# Side-chain swaps in an antibody Fv against a DNA methyltransferase

The target is a DNA methyltransferase from Actinomycetota, possibly a single domain of it.

Target sequence: MRDPSVRDERVLAVVSLVPPGNLVSYGDIAELLGECGFSCTARQVARALSEFGSSVPWWRVVQSGGTLAEQVLARARESLAAEGVVTDGRRVDLKGRRWHPDLDEVRAALAGSGLL

Starting Fv, numbered sequentially along each chain: VH: EVQLVESGGGLVQPGGSLRLSCAASGFTFSDSFMNWVRQAPGKGLEWVGEILNKRYGGTTHYAESVKGRFTISRDDSKNSLYLQMNSLKTEDTAVYYCARVGFDGDIGYDENSNEHPWGQGTTVTVSS VL: DIVMTQTPLSLSVTPGQPASISCKSSQSLDLFGFPPQLNWVLQKPGQSPQRLIYEVSNRDSGVPDRFSGSGSGTDFTLKISRVEAEDVGVYYCMQYLDPVTFGQGTKLEIK

The predicted pose of the binder on its target:
């Protein structure tokens, strides 16, 4: 396992902000970081969560169509159900539950973690 | 028809500069991440760098071997990708391809079914 | 950077016989919940590279079913069940997790 980069830590910090019952796509996280001035792609978000995401609410980050990957479905479904998020097969209501944070809140969280 | 056409290659002295262009057609260029990949004579493929689309800030990333000397840019209104090469070295001699090598929009978008074209290449020779 | 190592670097095959190309990455390409971001690219003589297989095992449109890809983690394989004359060229594995890197290439020739 590699050491986490500053980019990985920024991803984890932003994902930690997603409230229970809210959802984002991998691209949403990347876009929020980009709006804060930090280059990031959806694949880099997924890599950070894959390698370092055990302590953050990774189940709130879904594919852009509202789809959960088959490999994580059982674990994600359990955590989502605890937050009142219903799954239908592999799908969740990303559109209806999409997190739309205040960018200043995101910047403050990054600053508080020393990641600006 | 999906197509990428590179141009601007030629012979240049070490320390010189050259600008490559890539004209794109047949796909939504403005949504795509674009790449430059090069191949030295008799050698394998080497990634040079990428430029992201506007949603992800249009930012660029470079291989260490070219960082600080090469600049990638794009003009979405002209469906064009550019590579500005400065302080050229003999080891920069290669065929340069523009390409769509691994689309990286949002995960779960079915972009892998789209064509991932490579251009025909343009030759850069750096020699005294 | 993730180093991609191909073996063999050169392969000479009698037509109709199978071929197998190994690709090893210096780091795991497993992506939590997603296929590894590993492609195979073919460059035929005198041509530009073209994608052959994406996400380990998915053939591009028009690629014959005698080509198959497999693997996970750090170990990936491209197999050709029955080599034909049109299969000559250089095969590259590549990953696009971060940043893009290619294997050294495997030159396939007909014996």
């Amino acid at each position: 396992m590699r050491d986490p980069s500053v980019r990985d830590e920024r991803v984890l910090a932003v994902v930690s902000l997603v409230p229970p019952g809210n959802l984002v796509s991998y691209g949403d996280i990347a876009e929020l970081l980009g709006e804060c001035g930090f280059s990031c792609t959806a694949r880099q978000v997924a890599r950070a969560l894959s390698e370092f995401g055990s302590s953050v609410p990774w189940w709130r980050v879904v594919q852009s169509g509202g789809t959960l990957a088959e490999q994580v479905l059982a674990r994600a479904r359990e955590s989502l159900a605890a937050e009142g998020v219903v799954t239908d097969g592999r799908r969740v209501d990303l559109k209806g539950r999409r997190w739309h944070p205040d960018l200043d809140e995101v910047r403050a969280a990054l600053a508080g973690s020393g990641l600006l | 028809e999906v197509q990428l056409v590179e141009s601007g290659g030629g012979l240049v002295q070490p320390g010189g500069s050259l600008r490559l262009s890539c004209a794109a057609s047949g796909f939504t260029f403005s949504d795509s991440f674009m790449n430059w990949v090069r191949q030295a004579p008799g050698k394998g493929l080497e990634w040079v760098g990428e430029i992201l689309n506007k949603r992800y800030g249009g930012t660029t990333h470079y291989a260490e071997s070219v960082k600080g000397r090469f600049t990638i840019s794009r003009d979405d209104s002209k469906n064009s990708l550019y590579l500005q090469m400065n302080s050229l070295k003999t080891e920069d001699t290669a065929v340069y391809y523009c390409a769509r090598v691994g689309f990286d929009g949002d995960i779960g978008y079915d972009e892998n079914s789209n064509e991932h074209p490579w251009g025909q290449g343009t030759t850069v020779t750096v020699s005294s | 950077d993730i180093v991609m190592t191909q073996t063999p670097l050169s392969l000479s095959v009698t037509p109709g016989q199978p071929a197998s190309i190994s690709c090893k990455s210096s780091q795991s390409l497993d992506l939590f919940g997603f296929p590894p971001q590993l492609n195979w690219v073919l460059q035929k003589p005198g041509q530009s590279p073209q994608r052959l297989i994406y996400e380990v095992s998915n053939r591009d449109s028009g690629v014959p079913d005698r080509f198959s890809g497999s693997g996970s983690g750090t170990d990936f394989t491209l197999k050709i069940s029955r080599v034909e004359a049109e299969d000559v060229g250089v095969y590259y594995c590549m990953q696009y997790l971060d940043p893009v890197t290619f294997g050294q290439g495997t030159k396939l020739e007909i014996k």

Every structure and outcome here is computed, and none comes from a binding experiment.

## Round 1: heavy Y56W and light G33F

Heavy Y56, in CDR-H2, rests against target G27 and A30. Light G33, in CDR-L1, hydrogen-bonds through its backbone to target Q71. Together, these swaps are expected to reduce affinity sharply, and the starting design remains the baseline.

The variant cannot be placed reliably on the target. Both swaps add bulk, so crowding is plausible, though either could be responsible.

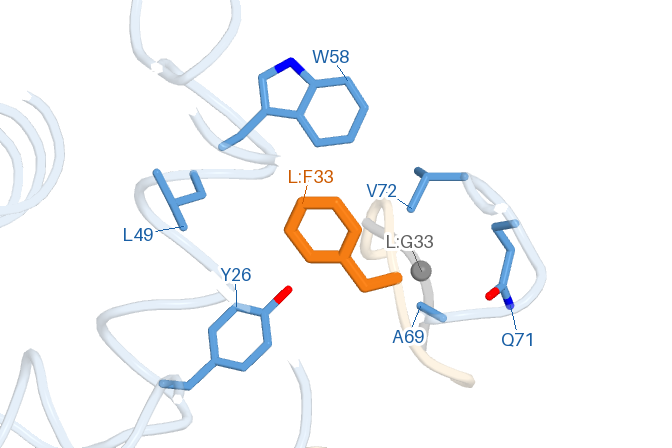
Light G33F near target Y26, W58, Q71 and V72, with the old side chain gray, the new one orange and target residues blue. In every panel, a dashed line is a polar contact in that particular model; the text follows the consensus of the predictions, so the two can differ.

## Round 2: heavy V101G and heavy H116E

Both residues belong to CDR-H3, and neither holds a steady contact with the target. The double variant is a poorer predicted binder and is dropped.

No dependable binding pose emerges, so contacts cannot explain the loss. A flexible glycine or a new charge near the loop's base may disturb its shape.

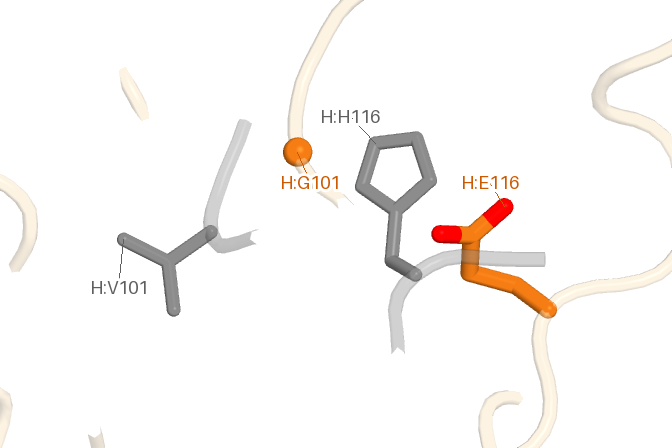
Heavy V101G and H116E, with no target residue close enough to draw.

## Round 3: light D60S

Light D60 sits in CDR-L2 and has no regular partner on the target. Replacing it with serine is computed to be neutral, and the baseline keeps aspartate.

Serine finds no partner either, although heavy R55 picks up a contact with target G27 elsewhere. The charge at light 60 seems to matter little.

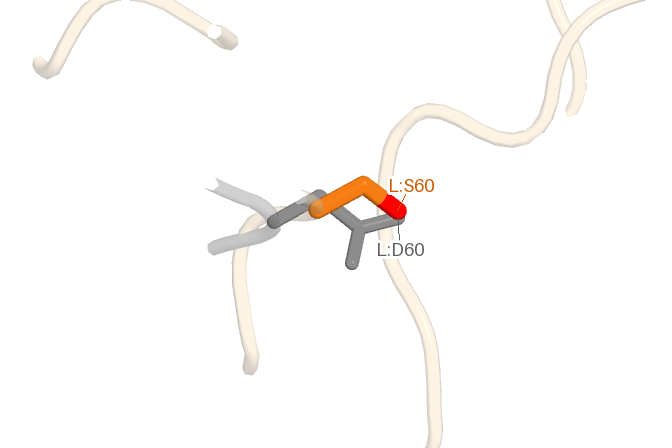
Light D60S, with no target residue within drawing distance.

## Round 4: light V56A

Light V56, also in CDR-L2, makes no lasting contact with the target. Predicted affinity is about the same with alanine, and the swap is not carried forward.

Alanine likewise stays off the interface, which probably explains why the smaller side chain is tolerated.

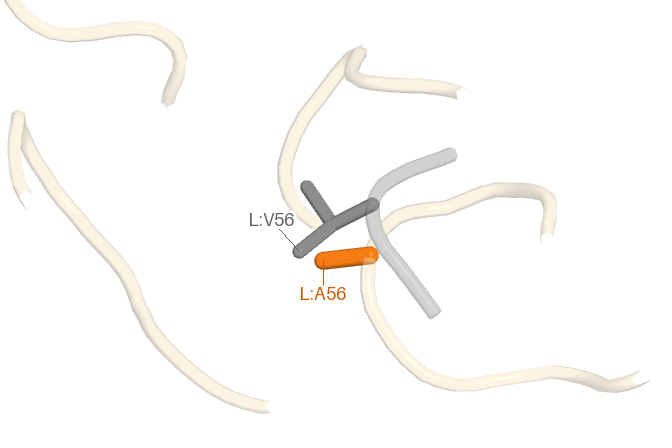
Light V56A, with no target residue near enough to show.

## Round 5: heavy L52V

Heavy L52, in CDR-H2, lies against target T41. The valine variant is neither a better nor a poorer predicted binder, so leucine stays.

Valine is shorter and only grazes T41. Close packing here appears dispensable, at least while the side chain remains hydrophobic.

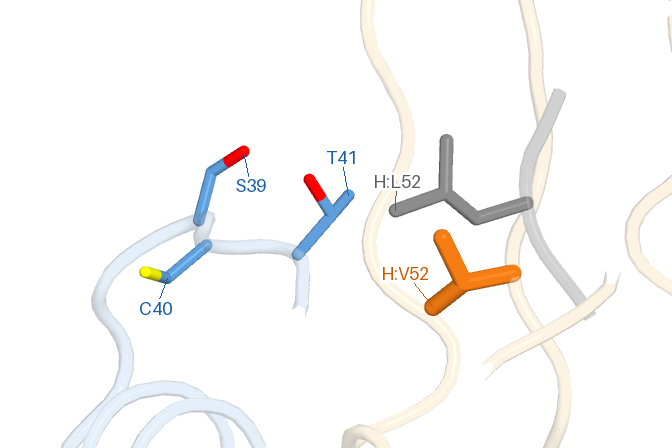
Heavy L52V beside target S39, C40 and T41.

## Round 6: heavy I107V

Heavy I107, in CDR-H3, nestles against target Y26 and A42, and its backbone hydrogen-bonds to that of target S64. Shortening it to valine is computed to be unfavorable, and isoleucine is retained.

Valine holds none of these contacts steadily. Isoleucine's extra carbon probably supplies the reach to this nonpolar patch, and that packing may position the backbone as well. The same loss of one carbon that heavy 52 tolerates is costly here.

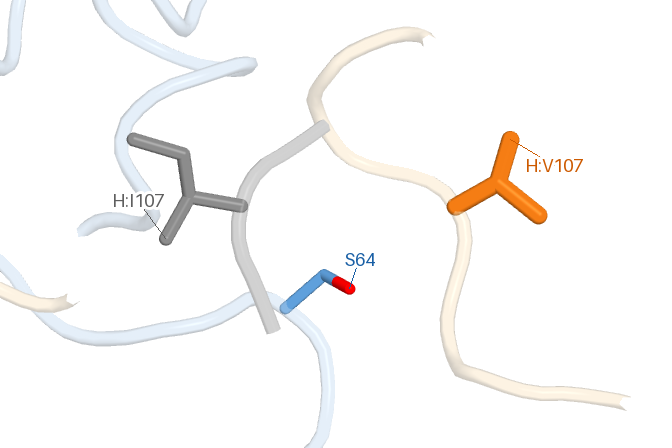
Heavy I107V near target S64, with the old binder laid onto the new pose.

## Round 7: light L31T and light D98T

Light L31, in CDR-L1, leans on target A46 and R47, while light D98, in CDR-L3, forms a salt bridge with target R7. With both threonines, the design is a far poorer predicted binder and is set aside.

Its position on the target is uncertain. Threonine offers neither leucine's nonpolar reach nor aspartate's charge, so both interactions may suffer, but their costs cannot be separated.

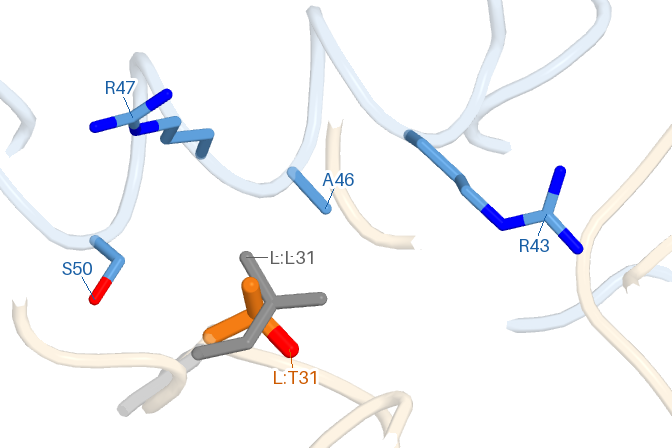
Light L31T among target R43, A46, R47 and S50.

## Round 8: heavy Y56E

This swap replaces the CDR-H2 ring that covers target G27 and A30 with a carboxylate. It is expected to reduce affinity, and the baseline is unchanged.

There is no trustworthy pose from which to read new contacts. Glycine and alanine leave a shallow helix surface that likely suits a flat ring. Glutamate would cover it poorly and bring negative charge close to target E31.

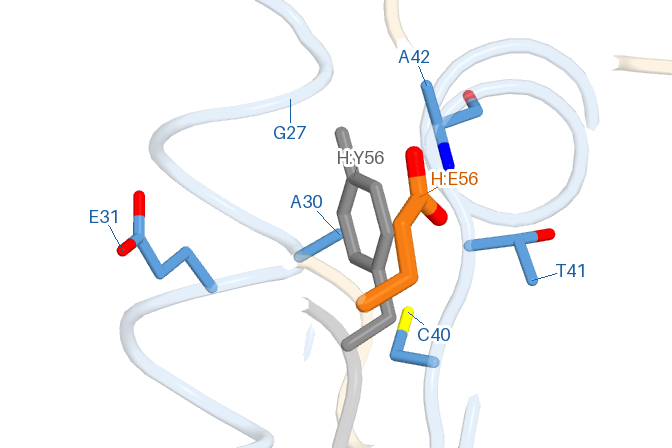
Heavy Y56E near target G27, A30 and E31, with the variant laid onto the earlier design's pose.

## Round 9: heavy L52S and heavy R55Y

Heavy L52 touches target T41. Its CDR-H2 neighbor R55 forms salt bridges with target D28 and E31 and lies along E31, though it is also near the like-charged target R98. The combination is computed to be strongly unfavorable and is discarded.

The complex has no well-defined arrangement. Losing the positive charge that faces two acids is a plausible cause. Serine could contribute too, since tolerance of valine at heavy 52 says little about a small polar residue.

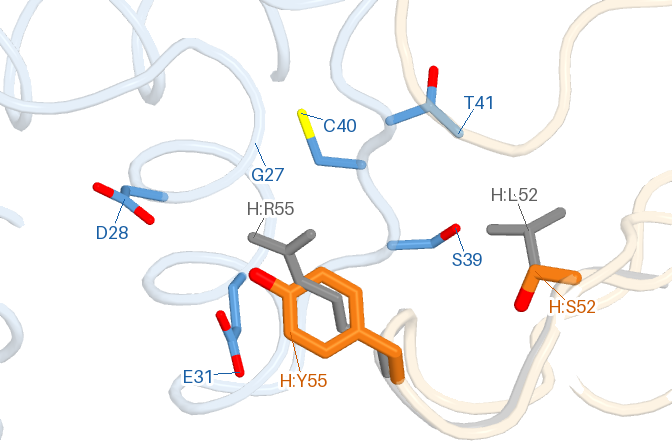
Heavy R55Y and L52S near target D28, E31 and T41, with the variant laid onto the earlier design's pose.

## Round 10: heavy G108S and light F34M

Heavy G108, in CDR-H3, only brushes target Q63 and S64. Light F34, in CDR-L1, fits against target Y26, A46 and Q63. A poorer predicted binder results, and neither swap is kept.

The modelled pose is too uncertain to interpret. Flexible methionine may fill the space less well than a rigid ring, or serine may restrict a turn that needs glycine.

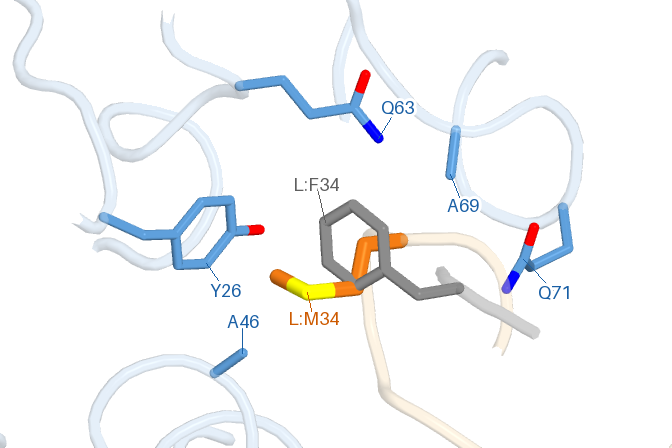
Light F34M with target Y26, A46, Q63, A69 and Q71.

## Round 11: heavy Y56R and light G33I

Arginine replaces the heavy-chain tyrosine lying over target G27 and A30, and isoleucine replaces the light-chain glycine whose backbone bonds to target Q71. The pair is expected to reduce affinity, so the baseline stands.

Again no reliable pose is found. Heavy 56 may prefer tyrosine's particular shape, and light 33 may lack room for a large side chain. The second inference is weaker, because G33 has changed only alongside Y56.

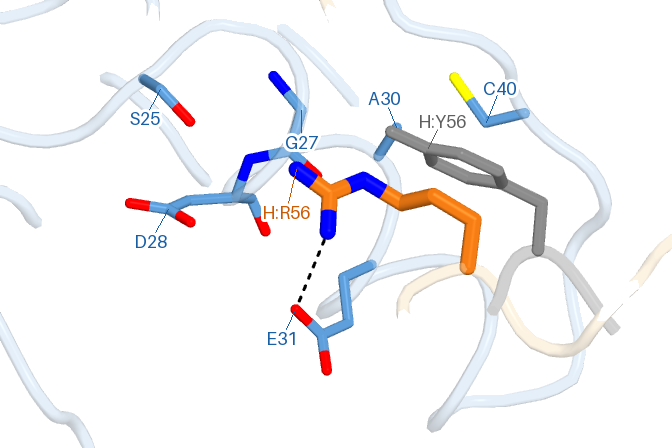
Heavy Y56R facing target G27, D28, A30 and E31.

## Round 12: heavy G102Y and heavy E111R

Neither of these CDR-H3 residues has a consistent contact with the target. Swapping both is expected to enhance affinity, and this variant becomes the baseline.

Heavy Y102 now lies against target R43, while heavy R111 has no steady partner. An aromatic ring suits arginine, whose flat, charged end can stack on it. That contact is an attractive explanation, but R111 could act through loop shape or overall charge, so the credit belongs to the pair.

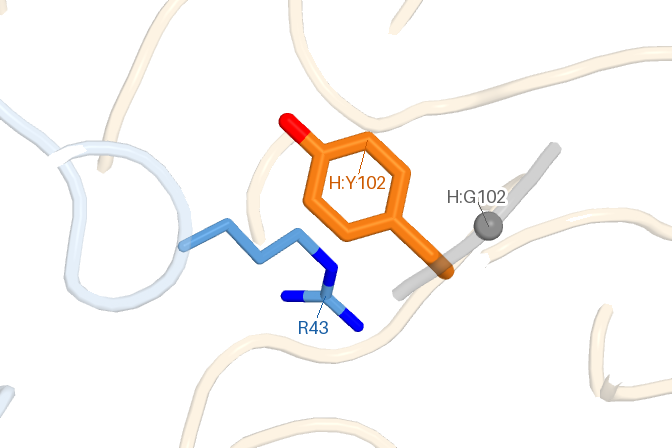
Heavy G102Y next to target R43.

## Round 13: heavy V101G and light D30N

Heavy V101 has no stable target contact, and light D30, in CDR-L1, just skims target S50. Against the new baseline, these swaps are computed to be highly unfavorable and are rejected.

Contacts at the two positions stay as they were. Elsewhere, heavy F33 leaves target T41, and target R43 loses both its salt bridge with heavy D104 and its packing with light Q37. Light G33 gains a backbone hydrogen bond to target Q63. Both variants containing V101G fare badly, suggesting that valine braces CDR-H3, although neither isolates it.

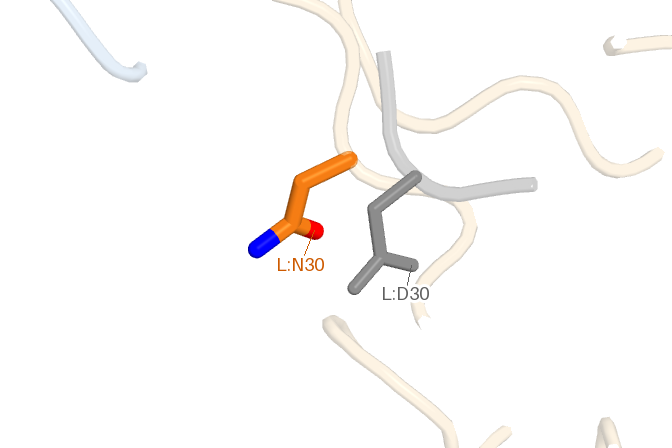
Light D30N, with no target residue close enough to appear.

## Round 14: heavy R55K and light D60S

Heavy R55 pairs with target D28 and E31, whereas light D60 lies off the interface. This design is a poorer predicted binder than the baseline and is not adopted.

Lysine still rests on E31 but makes neither salt bridge, and the serine remains unengaged. Because D60S alone is neutral on the earlier baseline, R55K is the likelier cause. Charge alone seems insufficient: arginine's longer reach and broad guanidinium group may be needed to span both acids.

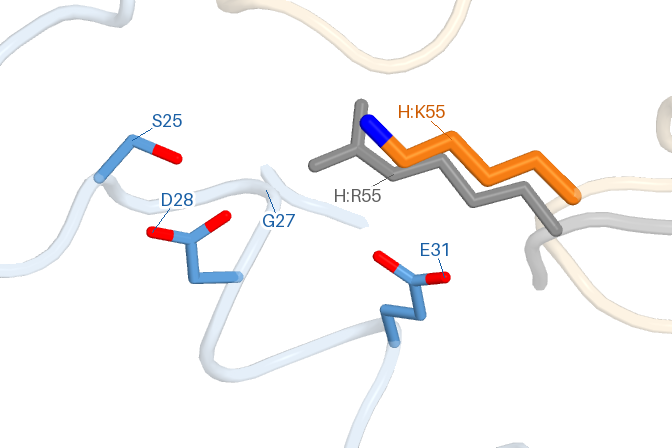
Heavy R55K with target S25, G27, D28 and E31.

## Round 15: heavy Y109E

Heavy Y109, in CDR-H3, makes no persistent contact with the target. Glutamate here is computed to be favorable and joins the baseline.

It has no steady partner either, so direct contacts do not explain the gain. A shift in loop conformation or longer-range attraction to the target's arginines is possible.

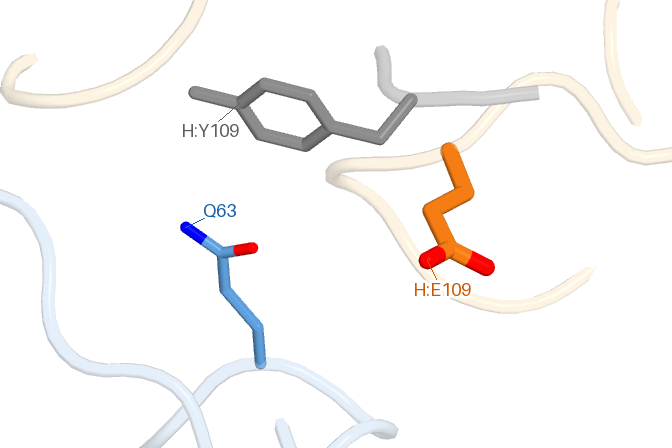
Heavy Y109E near target Q63.

## Round 16: heavy I107D

In the current baseline, heavy I107 is tucked against target Y26, A42 and R43. Aspartate is expected to reduce affinity greatly, and isoleucine stays.

The new side chain gives up that packing and makes only glancing contact with target S64. Heavy Y56 shifts from target G27 and E31 to T41. New hydrogen bonds link heavy D106 to target S64 and the light G33 backbone to target Q63, apparently without compensating. Taken with the valine result, this suggests that the site needs a sufficiently long hydrophobic side chain, despite the arginine nearby.

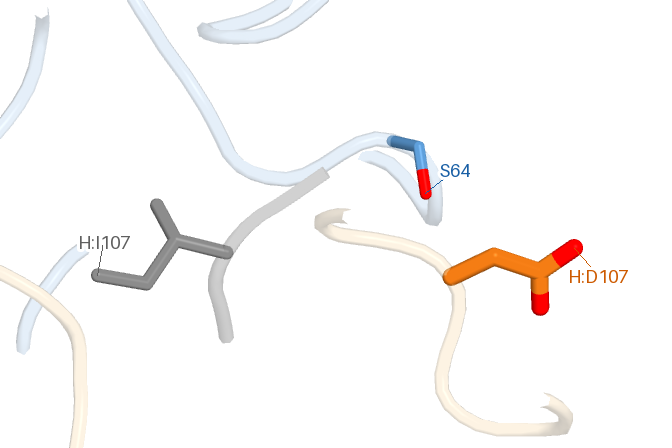
Heavy I107D beside target S64, with the old binder superimposed on the new pose.

## The design with heavy G102Y, Y109E and E111R

The best design carries these three CDR-H3 swaps and an unchanged light chain. It is a far better predicted binder than the start, and its interface is modelled with moderate confidence.

Final sequence: VH: EVQLVESGGGLVQPGGSLRLSCAASGFTFSDSFMNWVRQAPGKGLEWVGEILNKRYGGTTHYAESVKGRFTISRDDSKNSLYLQMNSLKTEDTAVYYCARVYFDGDIGEDRNSNEHPWGQGTTVTVSS VL: DIVMTQTPLSLSVTPGQPASISCKSSQSLDLFGFPPQLNWVLQKPGQSPQRLIYEVSNRDSGVPDRFSGSGSGTDFTLKISRVEAEDVGVYYCMQYLDPVTFGQGTKLEIK

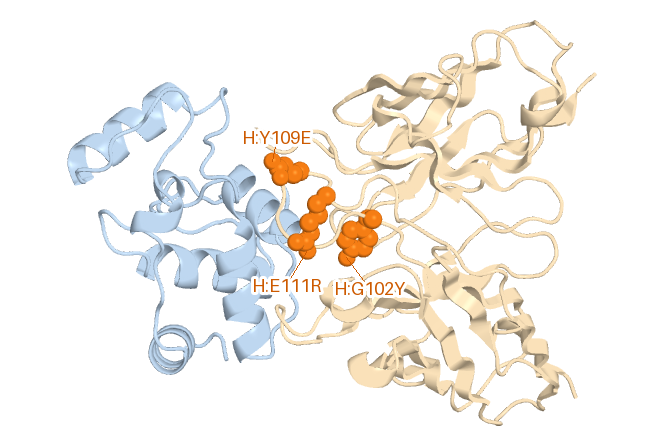
The whole final complex, with the target pale blue, the binder pale orange and side chains that differ from the start as orange spheres.

## What this target wants from a binder

The predictions most clearly favor isoleucine at heavy 107, against target Y26, A42 and R43, and tyrosine at heavy 56, over target G27 and A30. They also favor arginine at heavy 55 beside target E31, although its salt bridges are not evident in the final model. Target R43 is surrounded by heavy Y102, light Y96 and light Q37, suggesting a preference for aromatic rings and a hydrogen-bond partner. Heavy Y102 is supported only jointly with R111, while heavy E109 helps without a steady contact.

Nonpolar light L31, F32, F34 and L97 cover the target helix around A46, R47 and S50. Polar links join heavy D106 to target S25 and G27, heavy T59 to target S39, light Q27 to target R47, and light D98 to target R7. None of these is tested alone.

The predictions argue against shortening or charging heavy 107 and against an acid at heavy 56. Less certainly, since the evidence comes from paired swaps, they disfavor bulk at light 33 and glycine at heavy 101. Valine at heavy 52 and the small CDR-L2 swaps are tolerated but bring no expected gain.